The target is a polyhydroxyalkanoic acid system family protein from Hyphomicrobiales, and the sequence used may be one domain of it. The site is a largely hydrophobic surface of strands bordered by helices, and the binder is a 66-residue, three-helix minibinder.

Target: MAQPIVVTVSHSLGAAEAQRRIARGLEKGKTELSAVFSAFEADWKANHADLRLVALHQQVTAGLDVFDDVVRVEVSLPWYLSALQDKIAGVLKRQSEKALQIGQG

Starting binder: MSEEKRERAVAVSILVFLLLMIRRLLTGSGSVGEVLEEVEKLAKEYEKMSMEEVLEAALKEVEKNL

Folding the sequences together gives this model.
């Protein structure tokens, strides 16, 4: 059972501003990096985007979910990295749990 | 053999690029082109590494920027 890599990125922008920045940046990246990426696609549905990036015949897909205080990124890895997927997911999961410990100070 | 290493390095580089790009867009620091330049340098190093070394290096780079 393949497990995606889940990364959370904390912010204090509010969902609307965070989504606006991400959407603008993805559109700019699509135009500026078209010589490098053979695919640079973002499909938005409300606060969720499906991303597909392809360079040198390698594809990475991801899902973004934009919330008021965090952006959750779920990344799908190529099959040949799946054997290490638990290690990667474990490391990133521990980092996201530390980020959610907001009252530590 | 070398093709497998290259494929692995490219895939991890795209992963690193995606995560760094999201962070940079949220913080308003830098541009997507600058992120790509940084990742292209990393990709050359990743081509020389074992799979375990590449994944550790990529995770460290992501942790550094998150």
């Amino acid at each position: 059972m393949a497990q995606p890599i889940v990364v959370t990125v904390s912010h204090s922008l509010g969902a609307a501003e965070a989504q606006r920045r991400i959407a603008r940046g993805l559109e700019k990246g699509k135009t500026e990096l078209s010589a490098v990426f053979s695919a640079f696609e973002a499909d938005w549905k409300a606060n969720h985007a499906d991303l597909r990036l392809v360079a040198l015949h390698q594809q990475v897909t991801a899902g973004l979910d934009v919330f008021d205080d965090v952006v959750r990124v779920e990344v799908s890895l190529p099959w040949y990295l799946s054997a290490l997927q638990d290690k990667i997911a474990g490391v990133l999961k521990r980092q996201s749990e530390k980020a959610l410990q907001i009252g530590q100070g | 053999m070398s093709e497998e290493k290259r494929e692995r390095a490219v895939a991890v580089s795209i992963l690193v690029f995606l995560l760094l790009m999201i962070r940079r867009l949220l913080t308003g620091s830098g541009s997507v082109g600058e992120v790509l330049e940084e990742v292209e340098k990393l990709a050359k190093e990743y081509e020389k590494m074992s799979m375990e070394e590449v994944l550790e290096a990529a995770l460290k780079e992501v942790e550094k920027n998150l």

All structures and binding effects here are predicted by computation, and none has been measured. Binder helix 1 lies along the target's strands, helix 2 meets the target around L33, and helix 3 meets it from L81 to Q95. Each candidate adds mutations to the best binder so far, called the incumbent, which at first is the starting design.

The first candidate carries L59G and V62S. Binder L59 rests against target I88, V91 and L92, while V62 has no steady partner. Compared with the incumbent, the pair produces much looser predicted binding. No reliable placement emerges, possibly because glycine and serine destabilize helix 3.

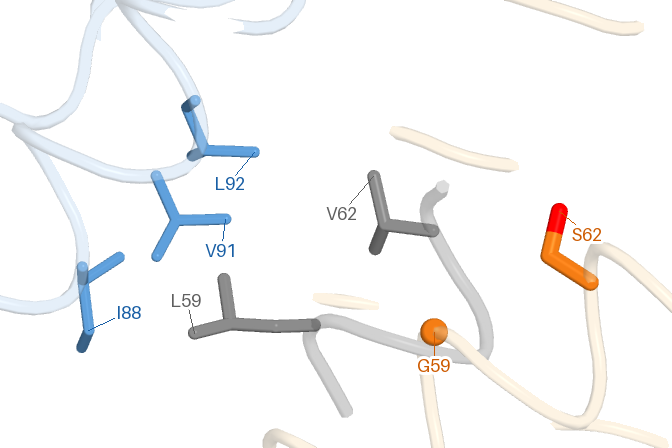
L59G and V62S laid onto the earlier pose near target I88, V91 and L92, with old side chains gray, new ones orange and target residues blue. Each close-up shows one of several predicted models, with close polar atoms joined by dashes; a bond that most other predictions lack is treated as absent in the text.

L55A and L59Y replace two helix 3 leucines, the first touching target L84 and I88, the second I88, V91 and L92. Predicted binding is greatly improved, and this becomes the incumbent. A55 meets target K87 and I88, Y59 reaches V91, L92 and Q95, and binder V12 gains target L84. The small alanine may let the helices settle closer, though either mutation could be responsible.

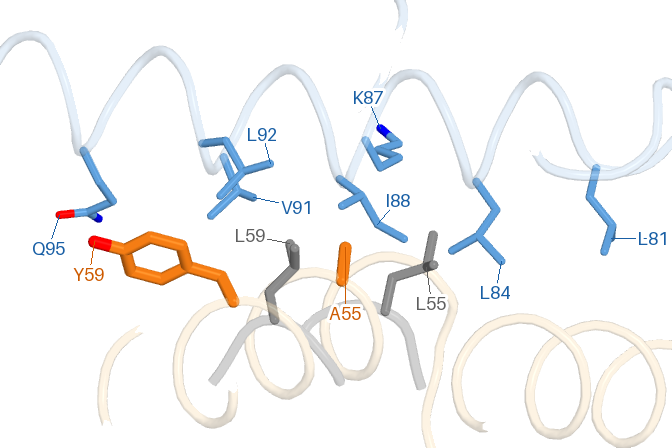
L55A and L59Y beside target L84, K87, I88, V91, L92 and Q95.

L26P and E52N come next. Binder L26 fills a pocket of target V9, H11, L13, A18, I22 and V71, with a backbone hydrogen bond to R21, and E52 forms a salt bridge with target K87. With both included, the binder is expected to fall far short of the incumbent. P26 keeps only target I22 and R21, and N52 offers K87 a neutral hydrogen bond. Proline may distort the end of helix 1, and the lost charge pair may add to the cost.

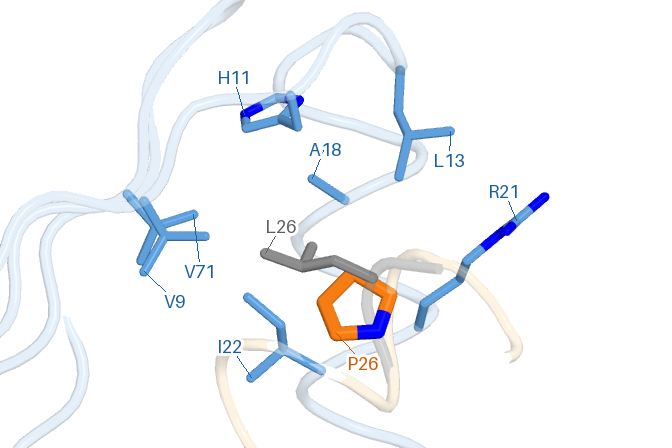
L26P among target V9, H11, L13, A18, R21, I22 and V71.

R8F and V32M change an arginine that grazes target L81 and L84 and a valine that touches target L33. Following these mutations, modelled binding is reduced. F8 meets target L84 and I88, and M32 meets G29 and L33, but binder V12 and M51 lose contacts nearby. The phenylalanine may be displacing existing packing.

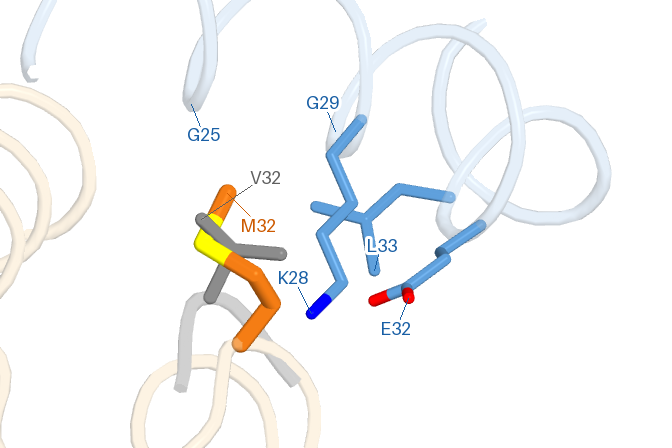
V32M near target G25, K28, G29, E32 and L33.

L18I and V32P alter a leucine that only brushes target L51, A62 and V75, and the same valine beside target L33. With them installed, the design is predicted to be a superior binder, and it becomes the incumbent. I18 settles against target L53 and A62, and P32 against G29. The branched isoleucine may fit the strand surface better, and proline is often comfortable near the start of a helix, as it is placed here.

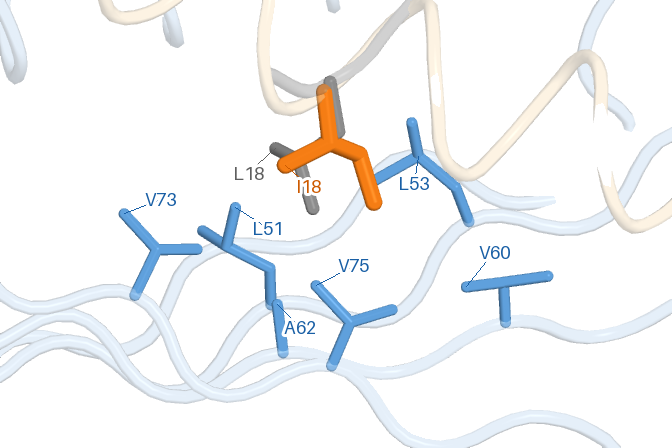
L18I over target L51, L53, V60, A62, V73 and V75.

P32H and V54Y replace that proline at target G29 and a valine in faint contact with target L84. Against the incumbent, they produce far looser computed binding. H32 hydrogen-bonds to the backbone of target G25 and G29, Y54 finds no steady partner, and binder V12, L15 and I22 each lose a contact. The larger side chains may push the binder out of register.

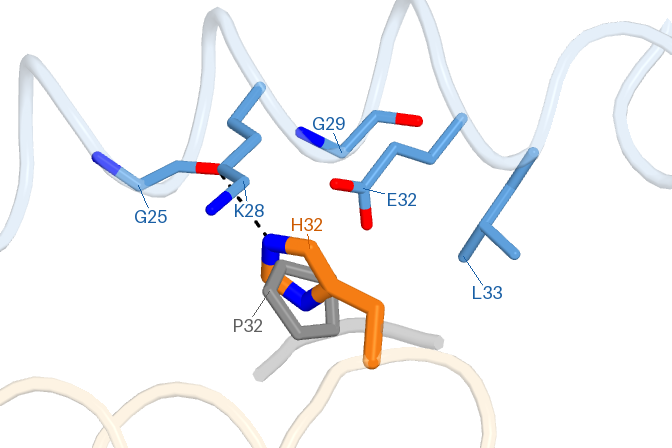
P32H near target G25, K28, G29, E32 and L33.

L25G and L26F change the leucine lying on target G25 and its neighbor in the pocket around target I22. Predicted binding is severely impaired. F26 keeps all the leucine's partners, but G25 of the binder merely grazes target R21, and binder M21 loses target L26 and F40. Glycine may loosen the helix, or the ring may be too bulky for the pocket.

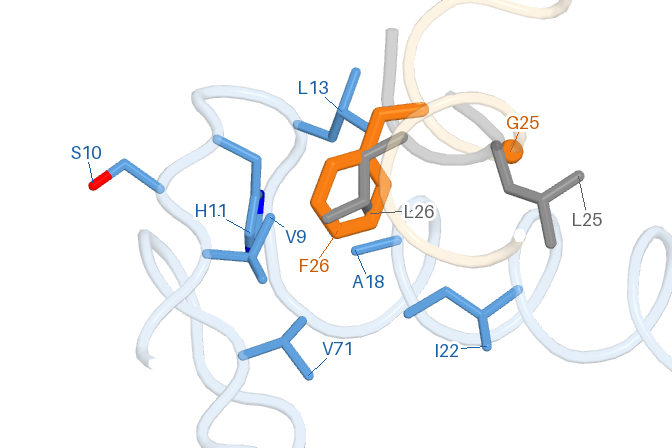
L26F and L25G with target V9, H11, L13, A18, I22 and V71.

P32R and L36Y both fall in helix 2, where the proline touches target G29 and the leucine touches L33, V36 and F37. As long as they are included, the binder is predicted to trail the incumbent badly. The model cannot place it with confidence. Two large, more polar side chains probably suit this close, greasy patch poorly.

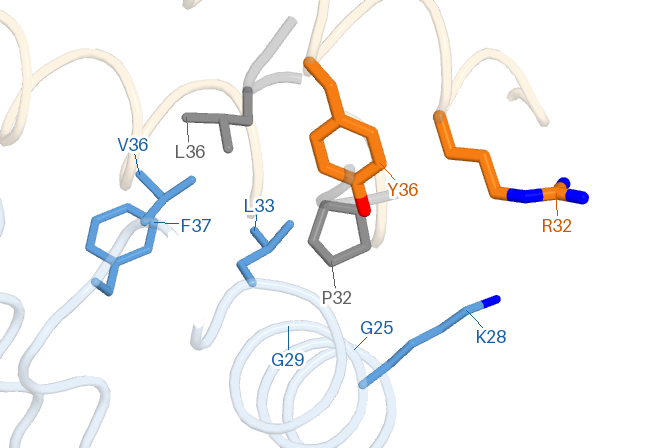
L36Y and P32R laid onto the earlier pose near target G29, L33, V36 and F37.

F17N and E56D replace a phenylalanine enclosed by target L33, F37, F40 and L53, and a glutamate beside target V91. Computed binding is sharply reduced, and no dependable complex forms in the model. The likelier cause is asparagine, which would put a small polar group in a hydrophobic cluster.

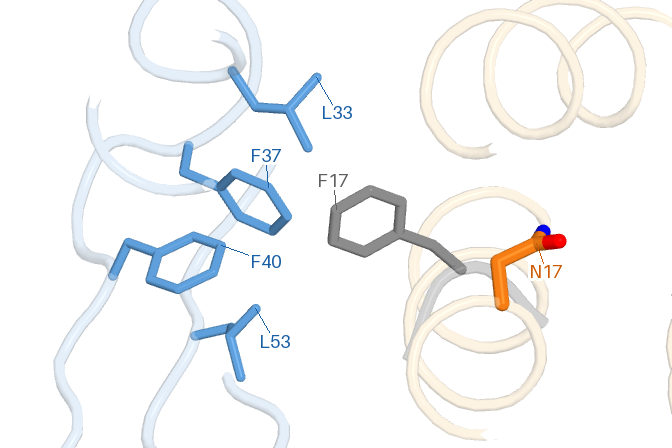
F17N among target L33, F37, F40 and L53.

E7D and L15R change residues touching target Q58 and target I5, V75 and L77, respectively. The result is expected to be an inferior binder. D7 keeps Q58, while R15 shifts to target V60, V75 and P78 and hydrogen-bonds to S76. Those bonds probably do not repay the cost of burying a charge.

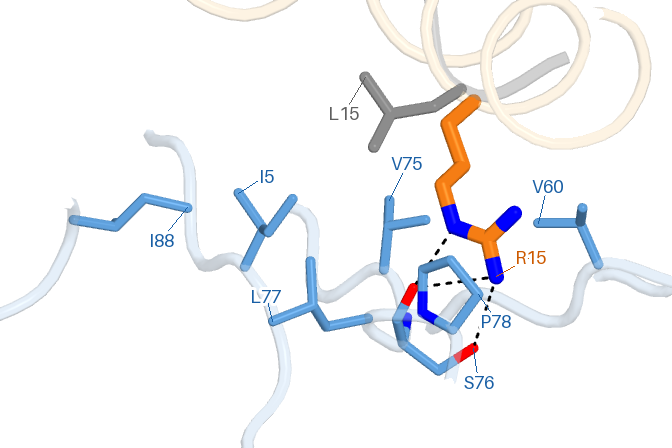
L15R near target I5, V60, V75, S76, L77 and P78.

E7L and V12W replace the glutamate at target Q58 and the valine at target L84. They produce looser predicted binding than the incumbent. L7 still meets Q58, but W12 turns to target I5 and L77, and binder M51 and A55 lose contacts on the target helix. Tryptophan may wedge that part of the interface apart.

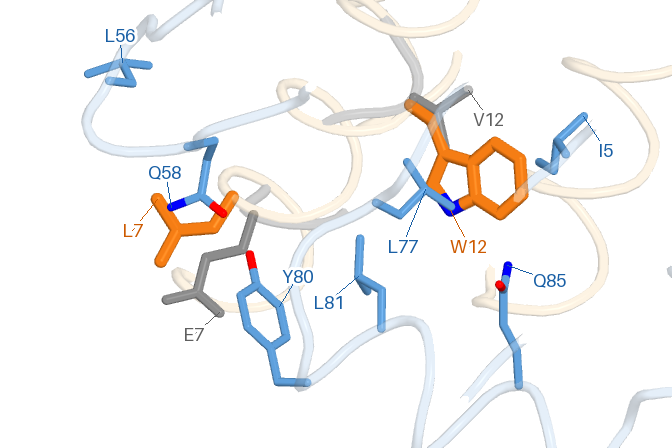
V12W and E7L with target I5, L56, Q58, L77, Y80 and L81.

F17L and G28L alter the ring among target L33, F37, F40 and L53, and a loop glycine that skims target R21. Modelled binding is heavily impaired, with no trustworthy placement. Leucine may underfill the ring's space, and the loop may need glycine's flexibility.

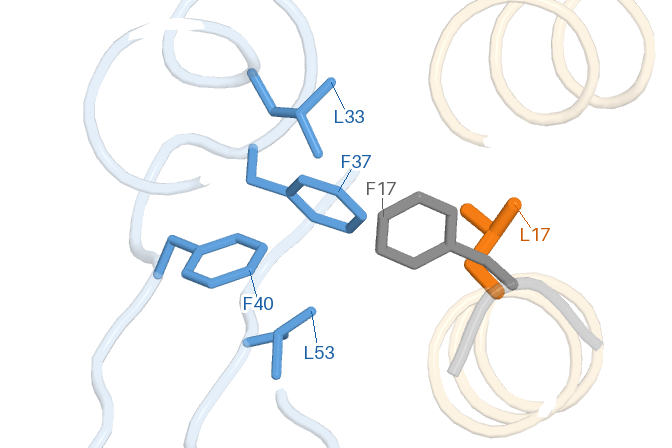
F17L among target L33, F37, F40 and L53.

L26V and E56Y change the leucine in the pocket around target I22 and the glutamate beside target V91. With both included, the binder is predicted to track the incumbent closely, and the incumbent stays. V26 keeps only target H11, I22 and the R21 hydrogen bond, while Y56 still meets V91. Unless the tyrosine compensates, the pocket need not be full, which suggests that the L26P candidate suffers from more than lost packing.

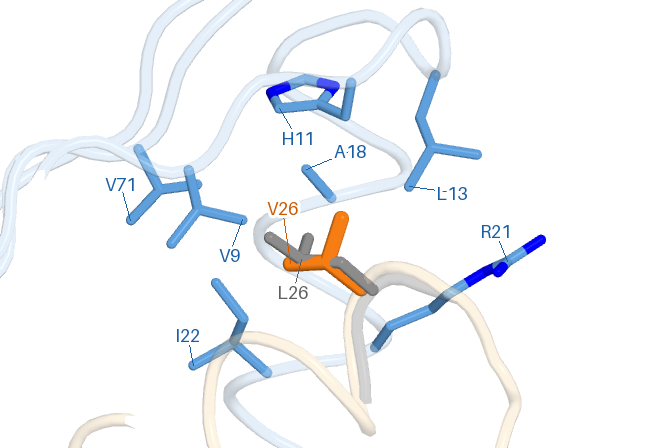
L26V among target V9, H11, L13, A18, R21, I22 and V71.

T27Q and A55E replace a threonine at the fringe of target R21 and the alanine against target K87 and I88. Following them, predicted binding is greatly reduced. Q27 remains peripheral. E55 forms a salt bridge with K87 but leaves I88, and binder V12 and M51 lose contacts. This fits the idea that position 55 does best with a small, nonpolar side chain.

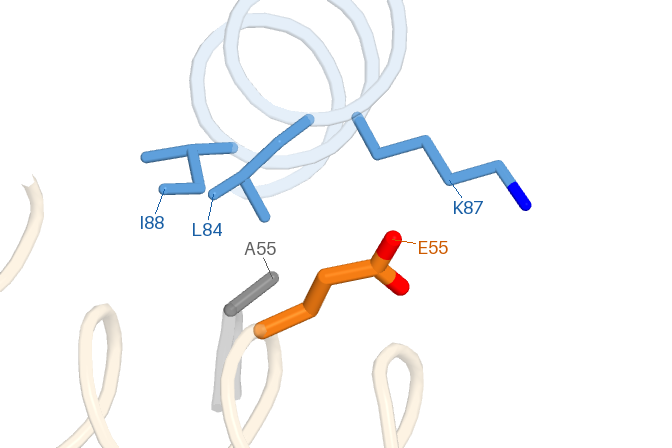
A55E beside target L84, K87 and I88.

F17M and I18S change the ring in the cluster around target F37 and the isoleucine on target L53 and A62. The design is expected to be a far inferior binder, and its position on the target is unresolved. Losing both a ring and a branched hydrocarbon likely strips too much from the center of the interface.

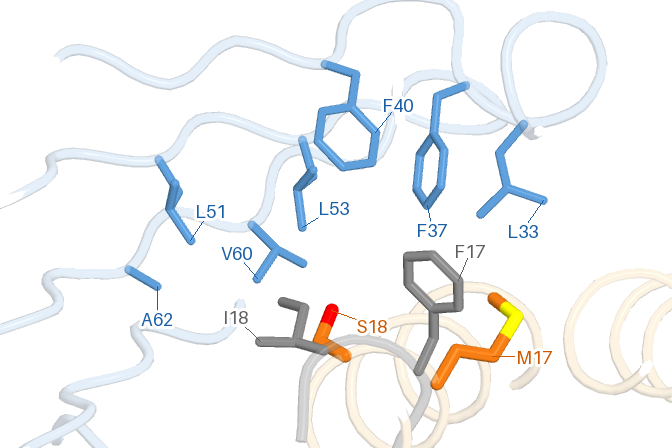
F17M and I18S with target L33, F37, F40, L53 and A62.

L25I and M51F alter the leucine on target G25 and the methionine against target A83, L84 and K87. Compared with the incumbent, they produce looser computed binding. I25 adds target R21 and I22, and F51 keeps the methionine's partners, while binder V12, I22 and E52 each lose a contact. The stiffer side chains may disturb their neighbors, but the contacts give no clear cause.

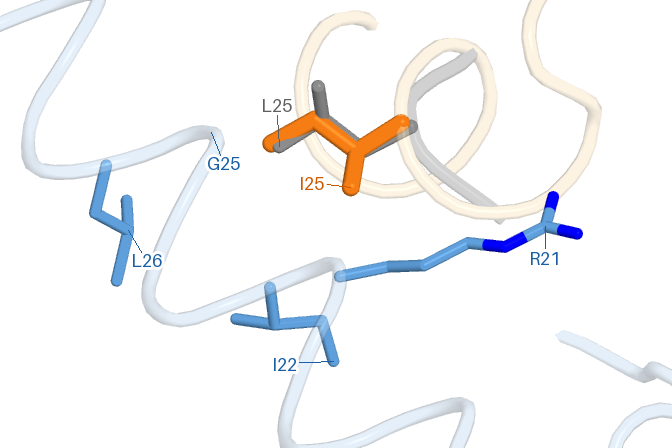
L25I near target R21, I22, G25 and L26.

F17W and E52P replace the ring among target L33, F37, F40 and L53, and the glutamate paired with target K87. Predicted binding is strongly impaired. W17 keeps all the ring's partners, though binder I14 and M21 each lose one, and P52 has no steady contact. The larger ring may crowd its neighbors, or losing the salt bridge may matter more.

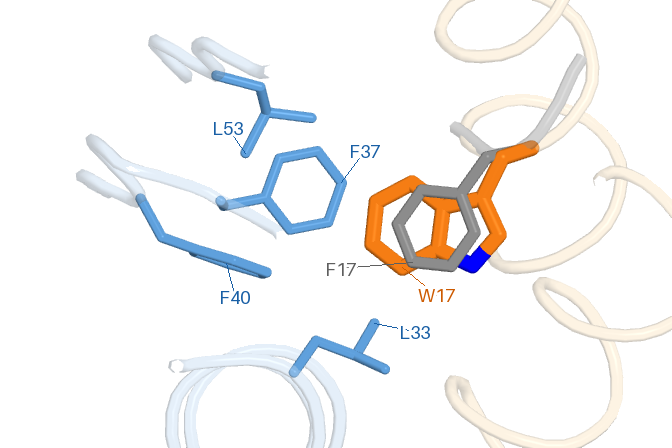
F17W among target L33, F37, F40 and L53.

I18L and L36R change the isoleucine on target L53 and A62 and the leucine against target L33, V36 and F37. With them included, the binder is predicted to underperform the incumbent. L18 touches only target L51, and R36 loses F37. The reversal supports isoleucine at 18, though a charge on the hydrophobic patch could also explain the decline.

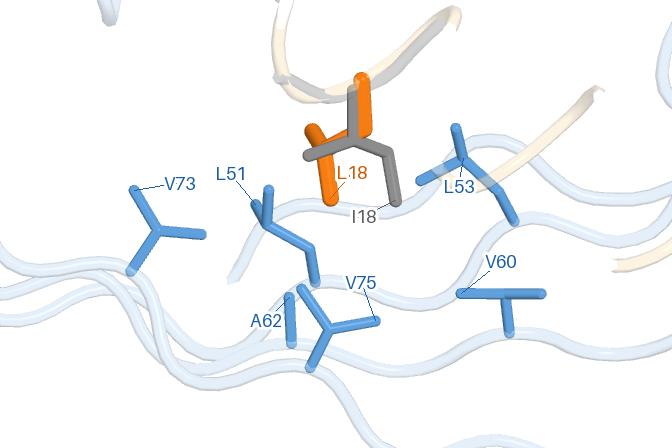
I18L over target L51, L53, V60, A62, V73 and V75.

Y59A and L66Q replace the tyrosine against target V91, L92 and Q95 and the terminal leucine on target V9. Modelled binding is enhanced, and this becomes the incumbent. A59 keeps V91 and L92, Q66 has no steady partner, and binder R8 and L19 gain target L84 and V75. The tyrosine's bulk appears unnecessary, and alanine may allow a close fit while supporting the helix, as glycine would not. The glutamine's share is unknown.

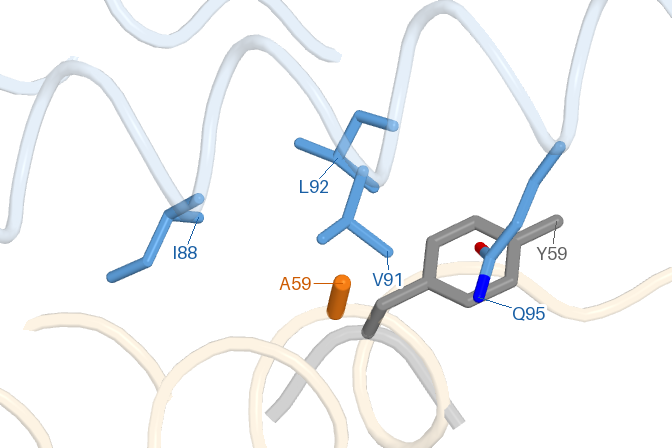
Y59A beside target I88, V91, L92 and Q95.

That candidate is the best overall. It carries L18I, V32P, L55A, L59A and L66Q, has a confidently modelled interface, and is predicted to bind far better than the start.

Final binder: MSEEKRERAVAVSILVFILLMIRRLLTGSGSPGEVLEEVEKLAKEYEKMSMEEVAEAAAKEVEKNQ

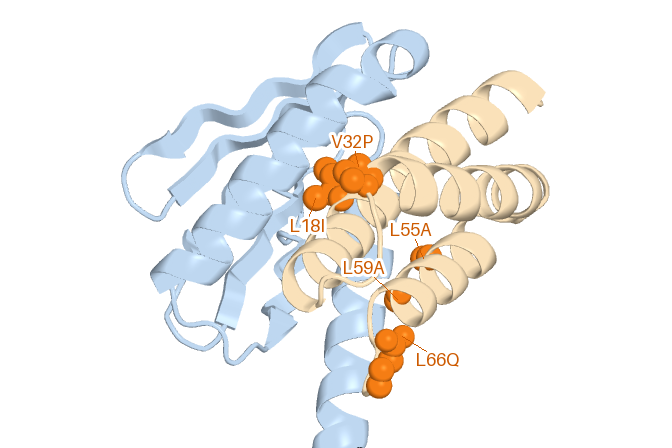
The final complex, with the target pale blue, the binder pale orange and side chains that differ from the start as orange spheres.

The predictions favor a hydrophobic helix 1 across the target's strands, with binder I14, L15, I18 and L19 providing aliphatic packing. F17 belongs among target L33, F37, F40 and L53, since every candidate replacing it fares far worse. Position 26 appears to take leucine or valine near target I22, with L25 beside it. On helix 2, the preference is for compact P32 at target G29 and hydrophobic L36 at target L33, V36 and F37. On helix 3, it is for alanines at 55 and 59 facing target I88, V91 and L92, with E52 paired to target K87.

The predictions disfavor charged or polar groups at 15, 17, 18, 36 and 55, bulk at 12 and 32, and glycine at 25 and 59. New hydrogen bonds or salt bridges do not rescue candidates that disturb the existing packing. Because mutations always come in pairs here, these preferences for single positions remain inferences.